Engineer: The target is a DUF4783 domain-containing protein from Sphingobacteriaceae: MTKTYSIFLLLTFYLIPLAVNADPIGEIAELIKAGKHSELEKHFAPSVDITILKDENIFSNTQAAIVVSKFFTQNKLRNVKILHKVNTSNTYRFGVLLISTDRGTYRLSFTLNSINNGALQIIDLRIEAEKGG

The starting nanobody is: QVQLQESGGGLVQAGGSLRLSCAASGNVSSILLIGWYRQAPGKEREFVAGIPRHHTIYADSVKGRFTISRDNAKNTVYLQMNSLKPEDTAVYYCAALTLSADGLYWGQGTQVTVSS

Here is the predicted structure of the unmutated complex.
Amino acid sequence: MTKTYSIFLLLTFYLIPLAVNADPIGEIAELIKAGKHSELEKHFAPSVDITILKDENIFSNTQAAIVVSKFFTQNKLRNVKILHKVNTSNTYRFGVLLISTDRGTYRLSFTLNSINNGALQIIDLRIEAEKGG
Amino acid sequence: QVQLQESGGGLVQAGGSLRLSCAASGNVSSILLIGWYRQAPGKEREFVAGIPRHHTIYADSVKGRFTISRDNAKNTVYLQMNSLKPEDTAVYYCAALTLSADGLYWGQGTQVTVSS
């Protein structure tokens, strides 16, 4: 009986990856919505362009996660809405999120790139004030 | 508001080249993504190429044959199409996504016809 449960659990985990395989932009939006900013590190490319308001820099994946987490420490998240998904190719995708915070409304945009086995990584992420365009 | 006007389409033999232009006007500084889609008769409109900020993005079917570029002084985006195939025959649309909540803006399209 215990071994049968273990087999069932493995089959359940097999099905879970299939359930999330179609929406990498939605996955990143959910991590942000859940406040799991440190888990974004796994989704950043090793070198990623980050713009926070007017500050543009190229960071490692680890530093990018720290900088993004700092923004959300300073701007408490209230809501995340996906405004647009560019569903264009297996190797590039683009997402735009509307971020409502206690300090204002922002647009968070990001570009995903896949080079190898289909894992999409963030190569560019930008947070800008909504009315600043 | 952003307005887009395509030009440069035409008839070309397979293996040939064309260069499309998309002139953008209005609030062009707010553009996050600008690029090209195409629609062949009886098919859905599909992404071809785009420029989100510092990166260029291509559909798999056009990689290595098409090159997208931008001239910020003229607010114009170009699509250089080389090694054209009959399968590239479509109406090509310029599209832009802005920082505002208005979504995607479309041009009226330009016809590209590749004869075998």
């Amino acid at each position: 009986m215990t071994k049968t449960y273990s087999i069932f659990l493995l089959l359940t985990f097999y099905l879970i990856p299939l359930a999330v395989n179609a929406d990498p932009i939605g996955e990143i939006a959910e991590l942000i919505k859940a406040g799991k900013h440190s888990e974004l590190e796994k989704h950043f490319a090793p070198s990623v362009d980050i713009t926070i308001l007017k500050d543009e820099n190229i960071f490692s994946n680890t530093q990018a996660a720290i900088v993004v987490s700092k923004f959300f420490t300073q701007n408490k998240l209230r809501n995340v809405k996906i405004l647009h998904k560019v569903n264009t190719s297996n190797t590039y995708r683009f997402g735009v999120l509307l971020i409502s915070t206690d300090r204002g409304t922002y647009r968070l945009s990001f570009t995903l790139n896949s080079i190898n086995n289909g894992a999409l990584q963030i190569i560019d992420l930008r947070i800008e004030a909504e009315k600043g365009g | 508001q952003v307005q887009l006007q395509e030009s440069g389409g035409g008839l070309v033999q397979a293996g040939g080249s064309l260069r499309l232009s998309c002139a953008a006007s209005g609030n062009v500084s707010s553009i996050l993504l600008i690029g090209w889609y195409r629609q062949a008769p009886g098919k859905e409109r599909e992404f071809v190429a785009g420029i989100p900020r510092h990166h260029t993005i291509y559909a798999d079917s056009v990689k290595g044959r098409f090159t997208i570029s931008r001239d910020n002084a003229k607010n114009t985006v170009y699509l250089q199409m080389n090694s054209l195939k009959p399968e590239d025959t479509a109406v090509y649309y310029c599209a832009a996504l802005t920082l505002s909540a208005d979504g995607l803006y479309w041009g009226q399209g330009t016809q590209v016809t590749v004869s075998s």

Analyst: Every structure and binding outcome here comes from prediction, with nothing measured.

Engineer: Numbering sequentially along each chain, what do the binder substitutions His55→Asp and Ile57→Val in CDR2 do?

Analyst: The variant scores below the starting design, which remains the template. His55 rests against target Ile123 and Asp124, hydrogen-bonding to the latter, while Ile57 meets target Tyr92. The variant has no reliable pose, but an aspartate might repel target Asp124.

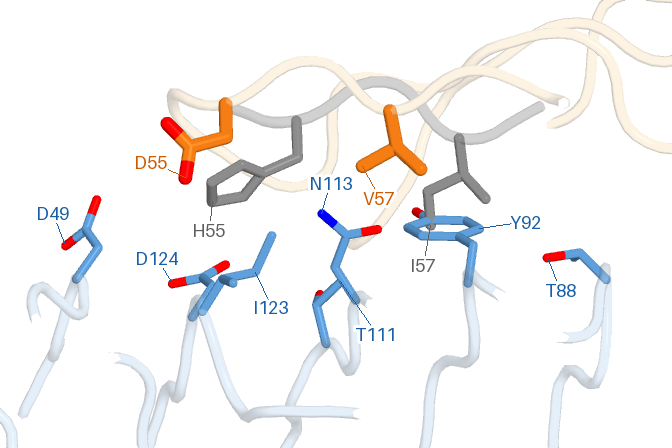
His55→Asp and Ile57→Val near target Tyr92, Ile123 and Asp124, with old side chains gray, new ones orange and target residues blue. Here and below, any dashes link polar atoms that lie close in one sampled model; some don't hold up in repeat predictions, and the text doesn't count them.

Engineer: What about Pro52→Ser in CDR2 with Leu104→Ser in CDR3?

Analyst: The calculation disfavors the pair. In the template, Pro52 lies against target Phe94 and Leu104 against target His84. Small polar serines may cover those rings poorly, though the variant's placement is too uncertain to tell.

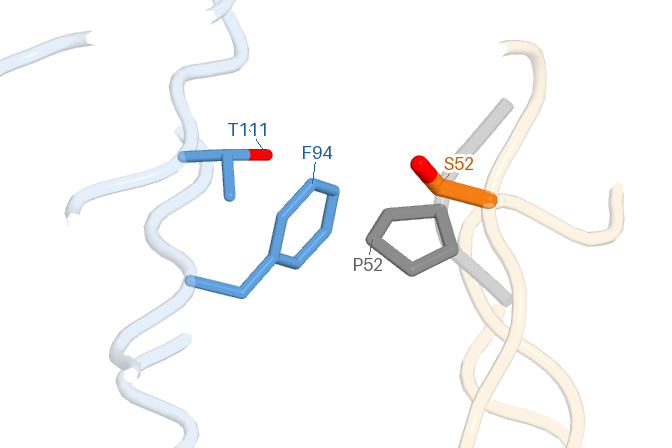
Pro52→Ser beside target Phe94 and Thr111.

Engineer: And Leu33→Tyr in CDR1 with Ile57→Leu?

Analyst: Together they are expected to reduce affinity. Leu33 sits on a hydrophobic patch formed by target Val86 and Phe94, and Ile57 on target Tyr92. A bulky ring or altered branching could spoil the fit, but no dependable pose emerges.

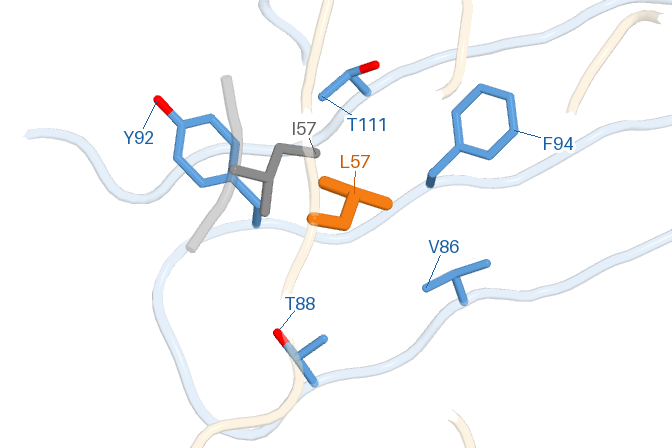
Ile57→Leu near target Thr88, Tyr92 and Phe94.

Engineer: How does Leu33→Lys fare alone?

Analyst: It scores below the template. The new contacts are uncertain, but a long, charged side chain plausibly suits target Val86 and Phe94 less well than leucine does.

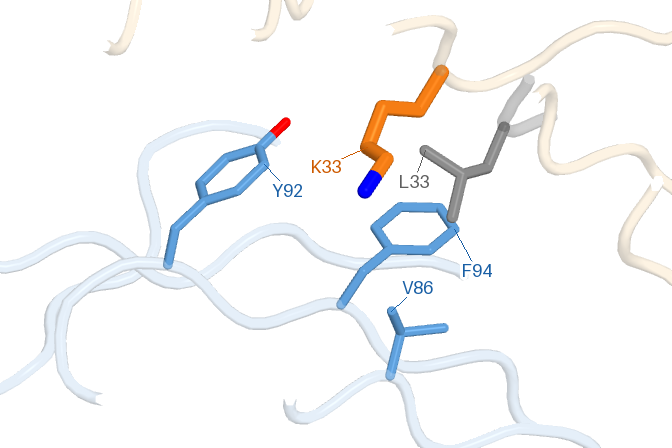
Leu33→Lys with target Val86, Tyr92 and Phe94.

Engineer: What of Tyr58→Met in CDR2 and Leu99→Met in CDR3?

Analyst: This variant is disfavored. Tyr58 only grazes target Ser89, whereas Leu99 contacts target Arg107 and Glu128 and makes a backbone hydrogen bond to that arginine. Position 99 seems to have more to lose, but neither methionine can be placed reliably.

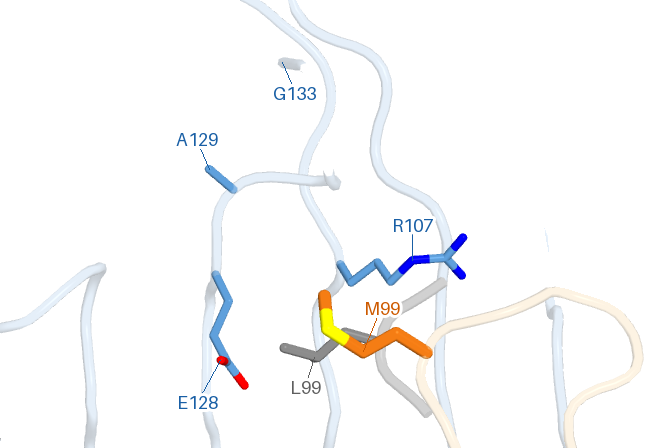
Leu99→Met near target Arg107 and Glu128.

Engineer: Suppose Leu33→Tyr comes with Ala101→Gly in CDR3?

Analyst: Affinity is expected to fall, so the template stands. Ala101 merely brushes target Arg107, and the variant lacks a trustworthy pose. Both Tyr33 variants lose ground, suggesting crowding at target Val86 and Phe94, although neither isolates the tyrosine.

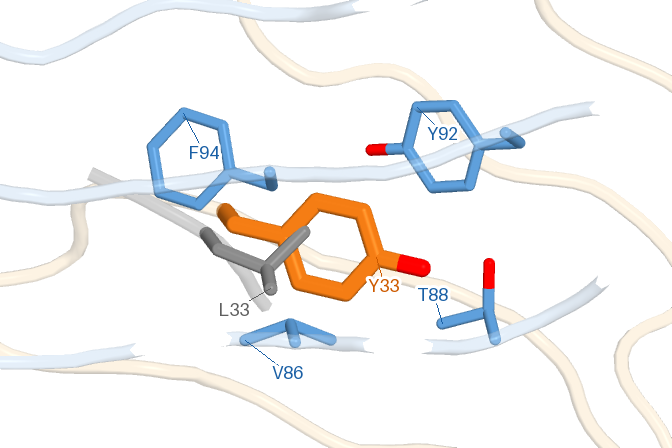
Leu33→Tyr with target Val86, Tyr92 and Phe94.

Engineer: What does Ile57→Ala do?

Analyst: It scores far above the starting design and becomes the template. Alanine still contacts target Tyr92, but the binder repositions. Its Leu32 gains a backbone hydrogen bond to target Arg126, and its framework Tyr37 meets and hydrogen-bonds to target Thr88. Meanwhile, Pro52 leaves target Phe94 and His55 releases target Asp124. The smaller side chain probably lets the whole binder settle into a better fit.

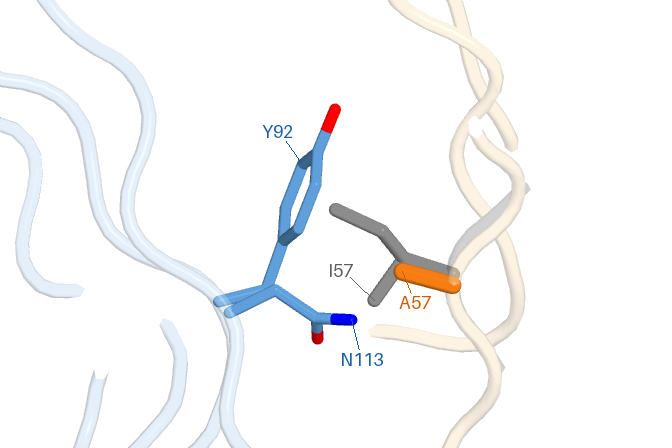
Ile57→Ala near target Tyr92 and Asn113, with the old binder superimposed on the new pose.

Engineer: With Ala57 carried forward, what about Pro52→Tyr plus Leu97→Gln in CDR3?

Analyst: The calculation strongly disfavors them. Pro52 now nestles against target Tyr92 and Asp124, and Leu97 against target Phe94. Tyrosine may be too large and glutamine too polar, but there is no credible pose to check.

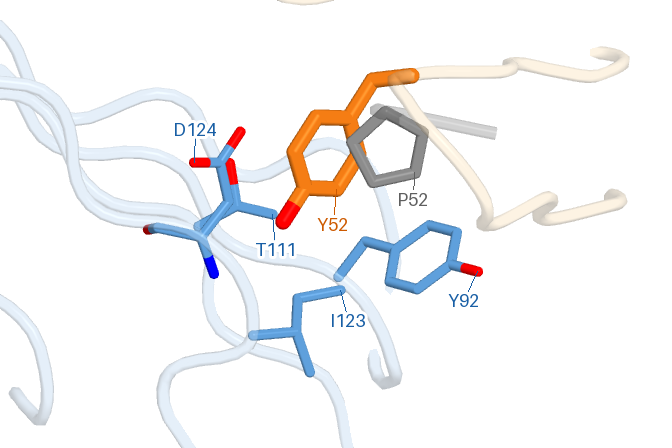
Pro52→Tyr among target Tyr92, Thr111 and Asp124.

Engineer: And Pro52→Tyr with Leu33→Met?

Analyst: That scores far below the template. Leu33 contacts target Phe94 beforehand, and the new arrangement is unresolved. Tyr52 is common to this variant and the previous one, making it the likelier cause without clearing methionine.

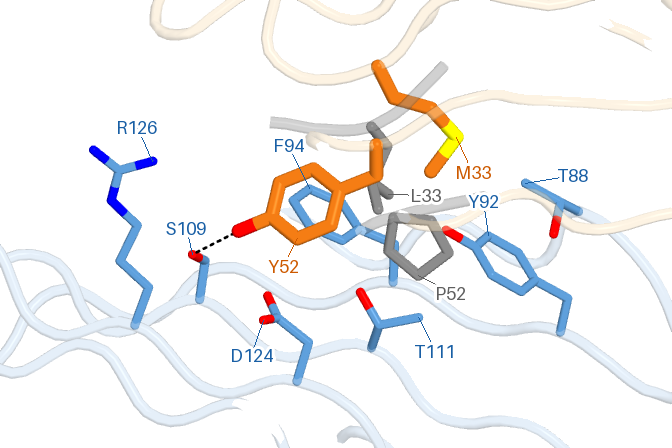
Pro52→Tyr and Leu33→Met near target Tyr92, Phe94 and Asp124.

Engineer: How about Pro52→Val with Gly103→Asp in CDR3?

Analyst: They are expected to reduce affinity sharply. Position 52 trades target Tyr92 and Asp124 for Phe94, while Asp103, like the glycine, hardly reaches target His84. The binder shifts and recovers some starting contacts, including its Phe47 on target Thr88, but loses the hydrogen bonds from its Leu32 and Tyr37. Proline's rigidity may help hold the template's pose.

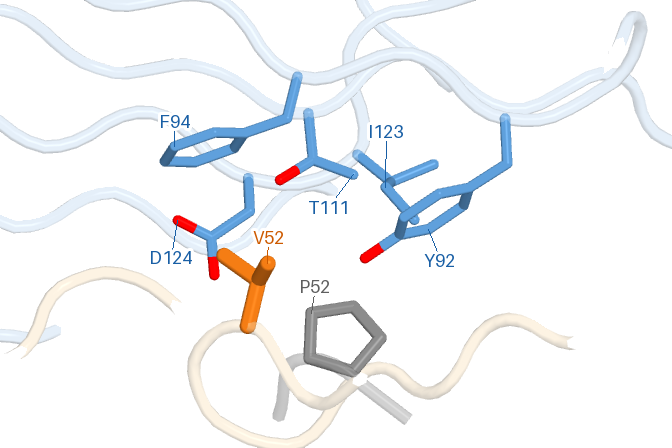
Pro52→Val with target Tyr92, Phe94 and Asp124.

Engineer: What happens with Arg53→Gly in CDR2?

Analyst: It is strongly disfavored. Arg53 forms salt bridges with target Glu56 and Asp124, hydrogen-bonds to target Thr51 and lies along target Asp49 and Arg126. Glycine retains only glancing contacts. The pose moves and binder Leu32 loses its hydrogen bond, although binder His54 gains one to target Glu56. Arginine's pairing with the acids apparently outweighs its closeness to the positive target Arg126.

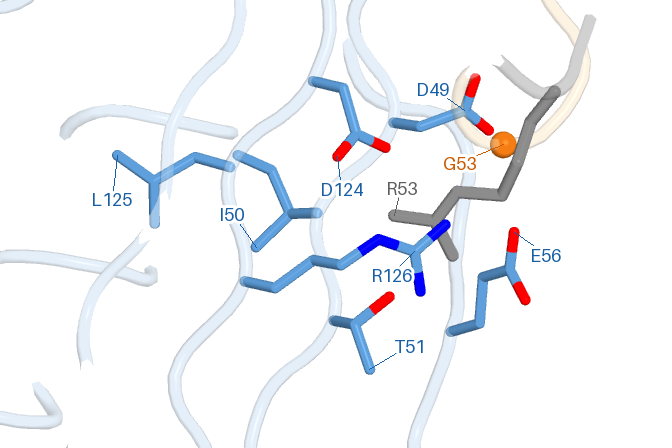
Arg53→Gly near target Thr51, Glu56, Asp124 and Arg126.

Engineer: And Pro52→Ser with Arg53→Tyr?

Analyst: The pair scores below the template. Tyr53 leans on target Arg126 but cannot form the salt bridges, and Ser52 moves to target Phe94. In the shifted pose, binder Leu32 and Tyr37 lose their hydrogen bonds. Gains such as Leu33 touching target Val86 seem insufficient to compensate.

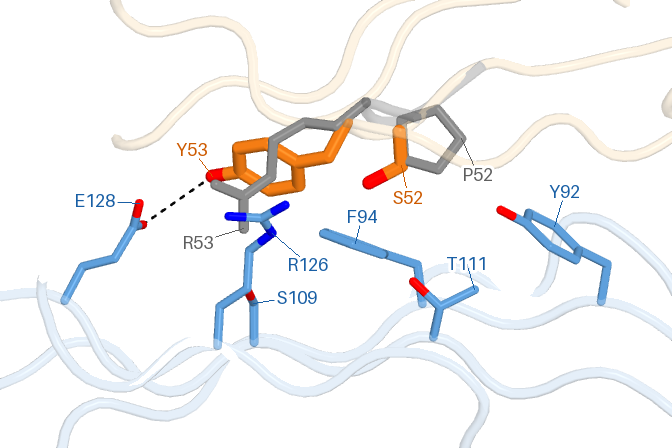
Pro52→Ser and Arg53→Tyr near target Phe94 and Arg126, with the old binder overlaid on the new pose.

Engineer: What does Leu33→Val do?

Analyst: It scores about level with the template, which keeps leucine. Valine preserves the contact with target Phe94, so a shorter side chain appears sufficient here.

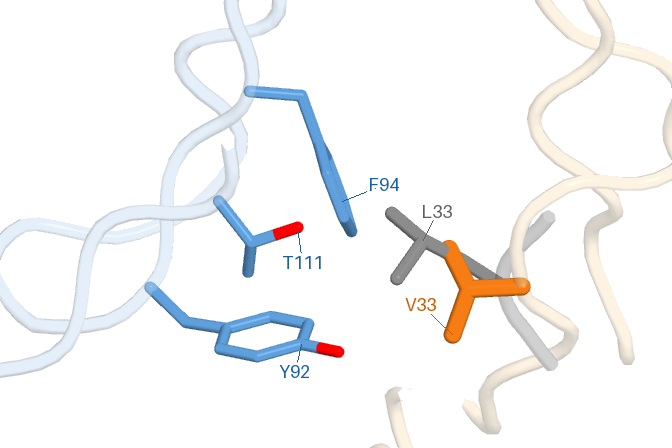
Leu33→Val beside target Tyr92, Phe94 and Thr111.

Engineer: What about Arg53→Gly with Leu97→Ile?

Analyst: A large drop in affinity is expected. Ile97 keeps the contact with target Phe94 and adds target Val86, but glycine again forfeits the salt bridges. Since Arg53→Gly alone is strongly disfavored, it probably accounts for the loss.

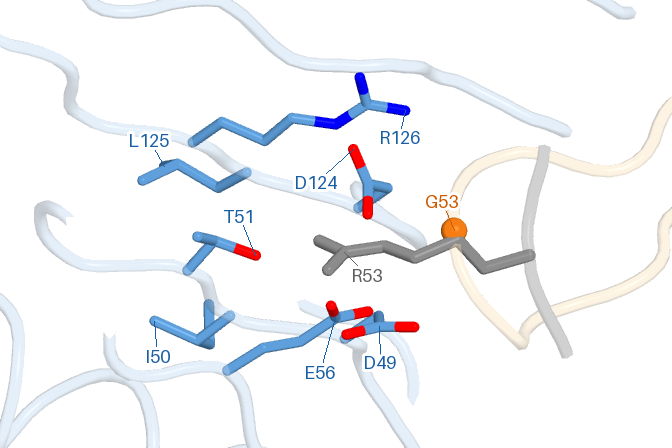
Arg53→Gly with target Asp49, Glu56 and Asp124.

Engineer: How do His54→Arg in CDR2 and Gly103→Arg fare?

Analyst: The calculation favors them, and both enter the template. Arg54 keeps histidine's backbone hydrogen bond to target Asp49 and its packing against target Asp49 and Ile58, while salt bridges to target Asp49 and Glu56 replace a side-chain hydrogen bond. Nearby, binder His55 gains a hydrogen bond to target Ser47. Arg103 makes no lasting contact, so charge pairing at 54 is the likelier explanation, though it is not isolated.

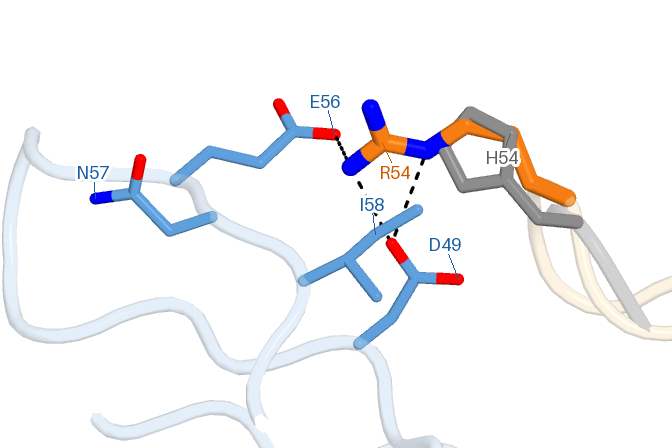
His54→Arg near target Asp49, Glu56 and Ile58.

Engineer: And Leu33→Asn with Ile34→Met in CDR1?

Analyst: They are expected to enhance affinity, and both are kept. Asn33 still touches target Phe94 and adds hydrogen bonds to target Tyr92 and Thr111. A compact, neutral amide may satisfy those hydroxyls without lysine's charge or tyrosine's bulk. Neither residue at binder position 34 consistently touches the target, but an indirect contribution remains possible.

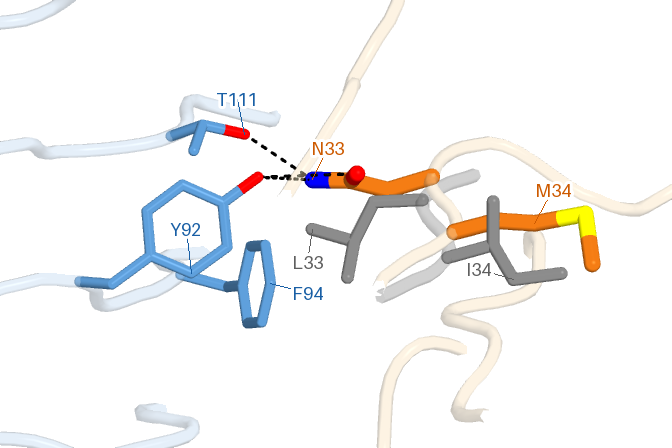
Leu33→Asn and Ile34→Met with target Tyr92, Phe94 and Thr111.

Engineer: Which design comes out best overall?

Analyst: The one combining Leu33→Asn, Ile34→Met, His54→Arg, Ile57→Ala and Gly103→Arg scores far above the start and has a confidently predicted interface: QVQLQESGGGLVQAGGSLRLSCAASGNVSSILNMGWYRQAPGKEREFVAGIPRRHTAYADSVKGRFTISRDNAKNTVYLQMNSLKPEDTAVYYCAALTLSADRLYWGQGTQVTVSS

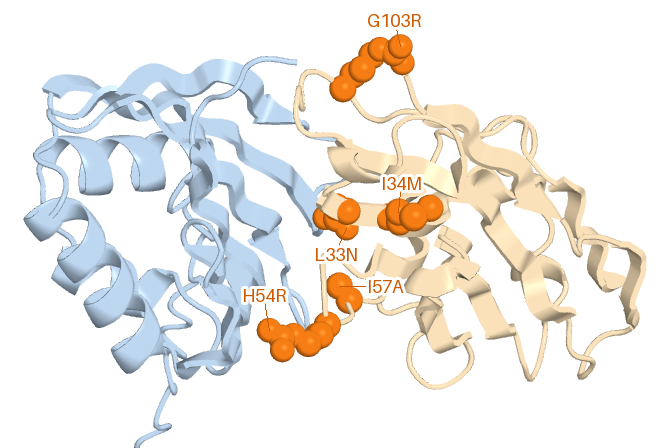
The whole final complex, with the target pale blue, the binder pale orange and side chains that differ from the start as orange spheres.

Engineer: What does this target want from a binder?

Analyst: The predictions favor positive charge in CDR2 facing the target's acidic strand residues, with Arg53 pairing with target Glu56 and Asp124, and Arg54 with target Asp49 and Glu56. Beside them, binder His55 hydrogen-bonds to target Ser47 and Asp49. They also favor a small alanine at 57 against target Tyr92 and Asn113, and keeping proline at 52 against target Thr111, Ile123 and Asp124.

Around target Phe94, the preferred binder has a compact, uncharged residue at 33, ideally one that can hydrogen-bond, and hydrophobic leucines at 97 and 104. Its framework aromatics contribute too, with Tyr37 on target Thr88 and Phe47 on target Ser89 and Tyr92.

The clearest things to avoid are removing the Arg53 side chain and putting lysine at 33. Replacing Pro52, or introducing tyrosine at 33 or aspartate at 55, also looks unfavorable, though that evidence comes only from paired substitutions.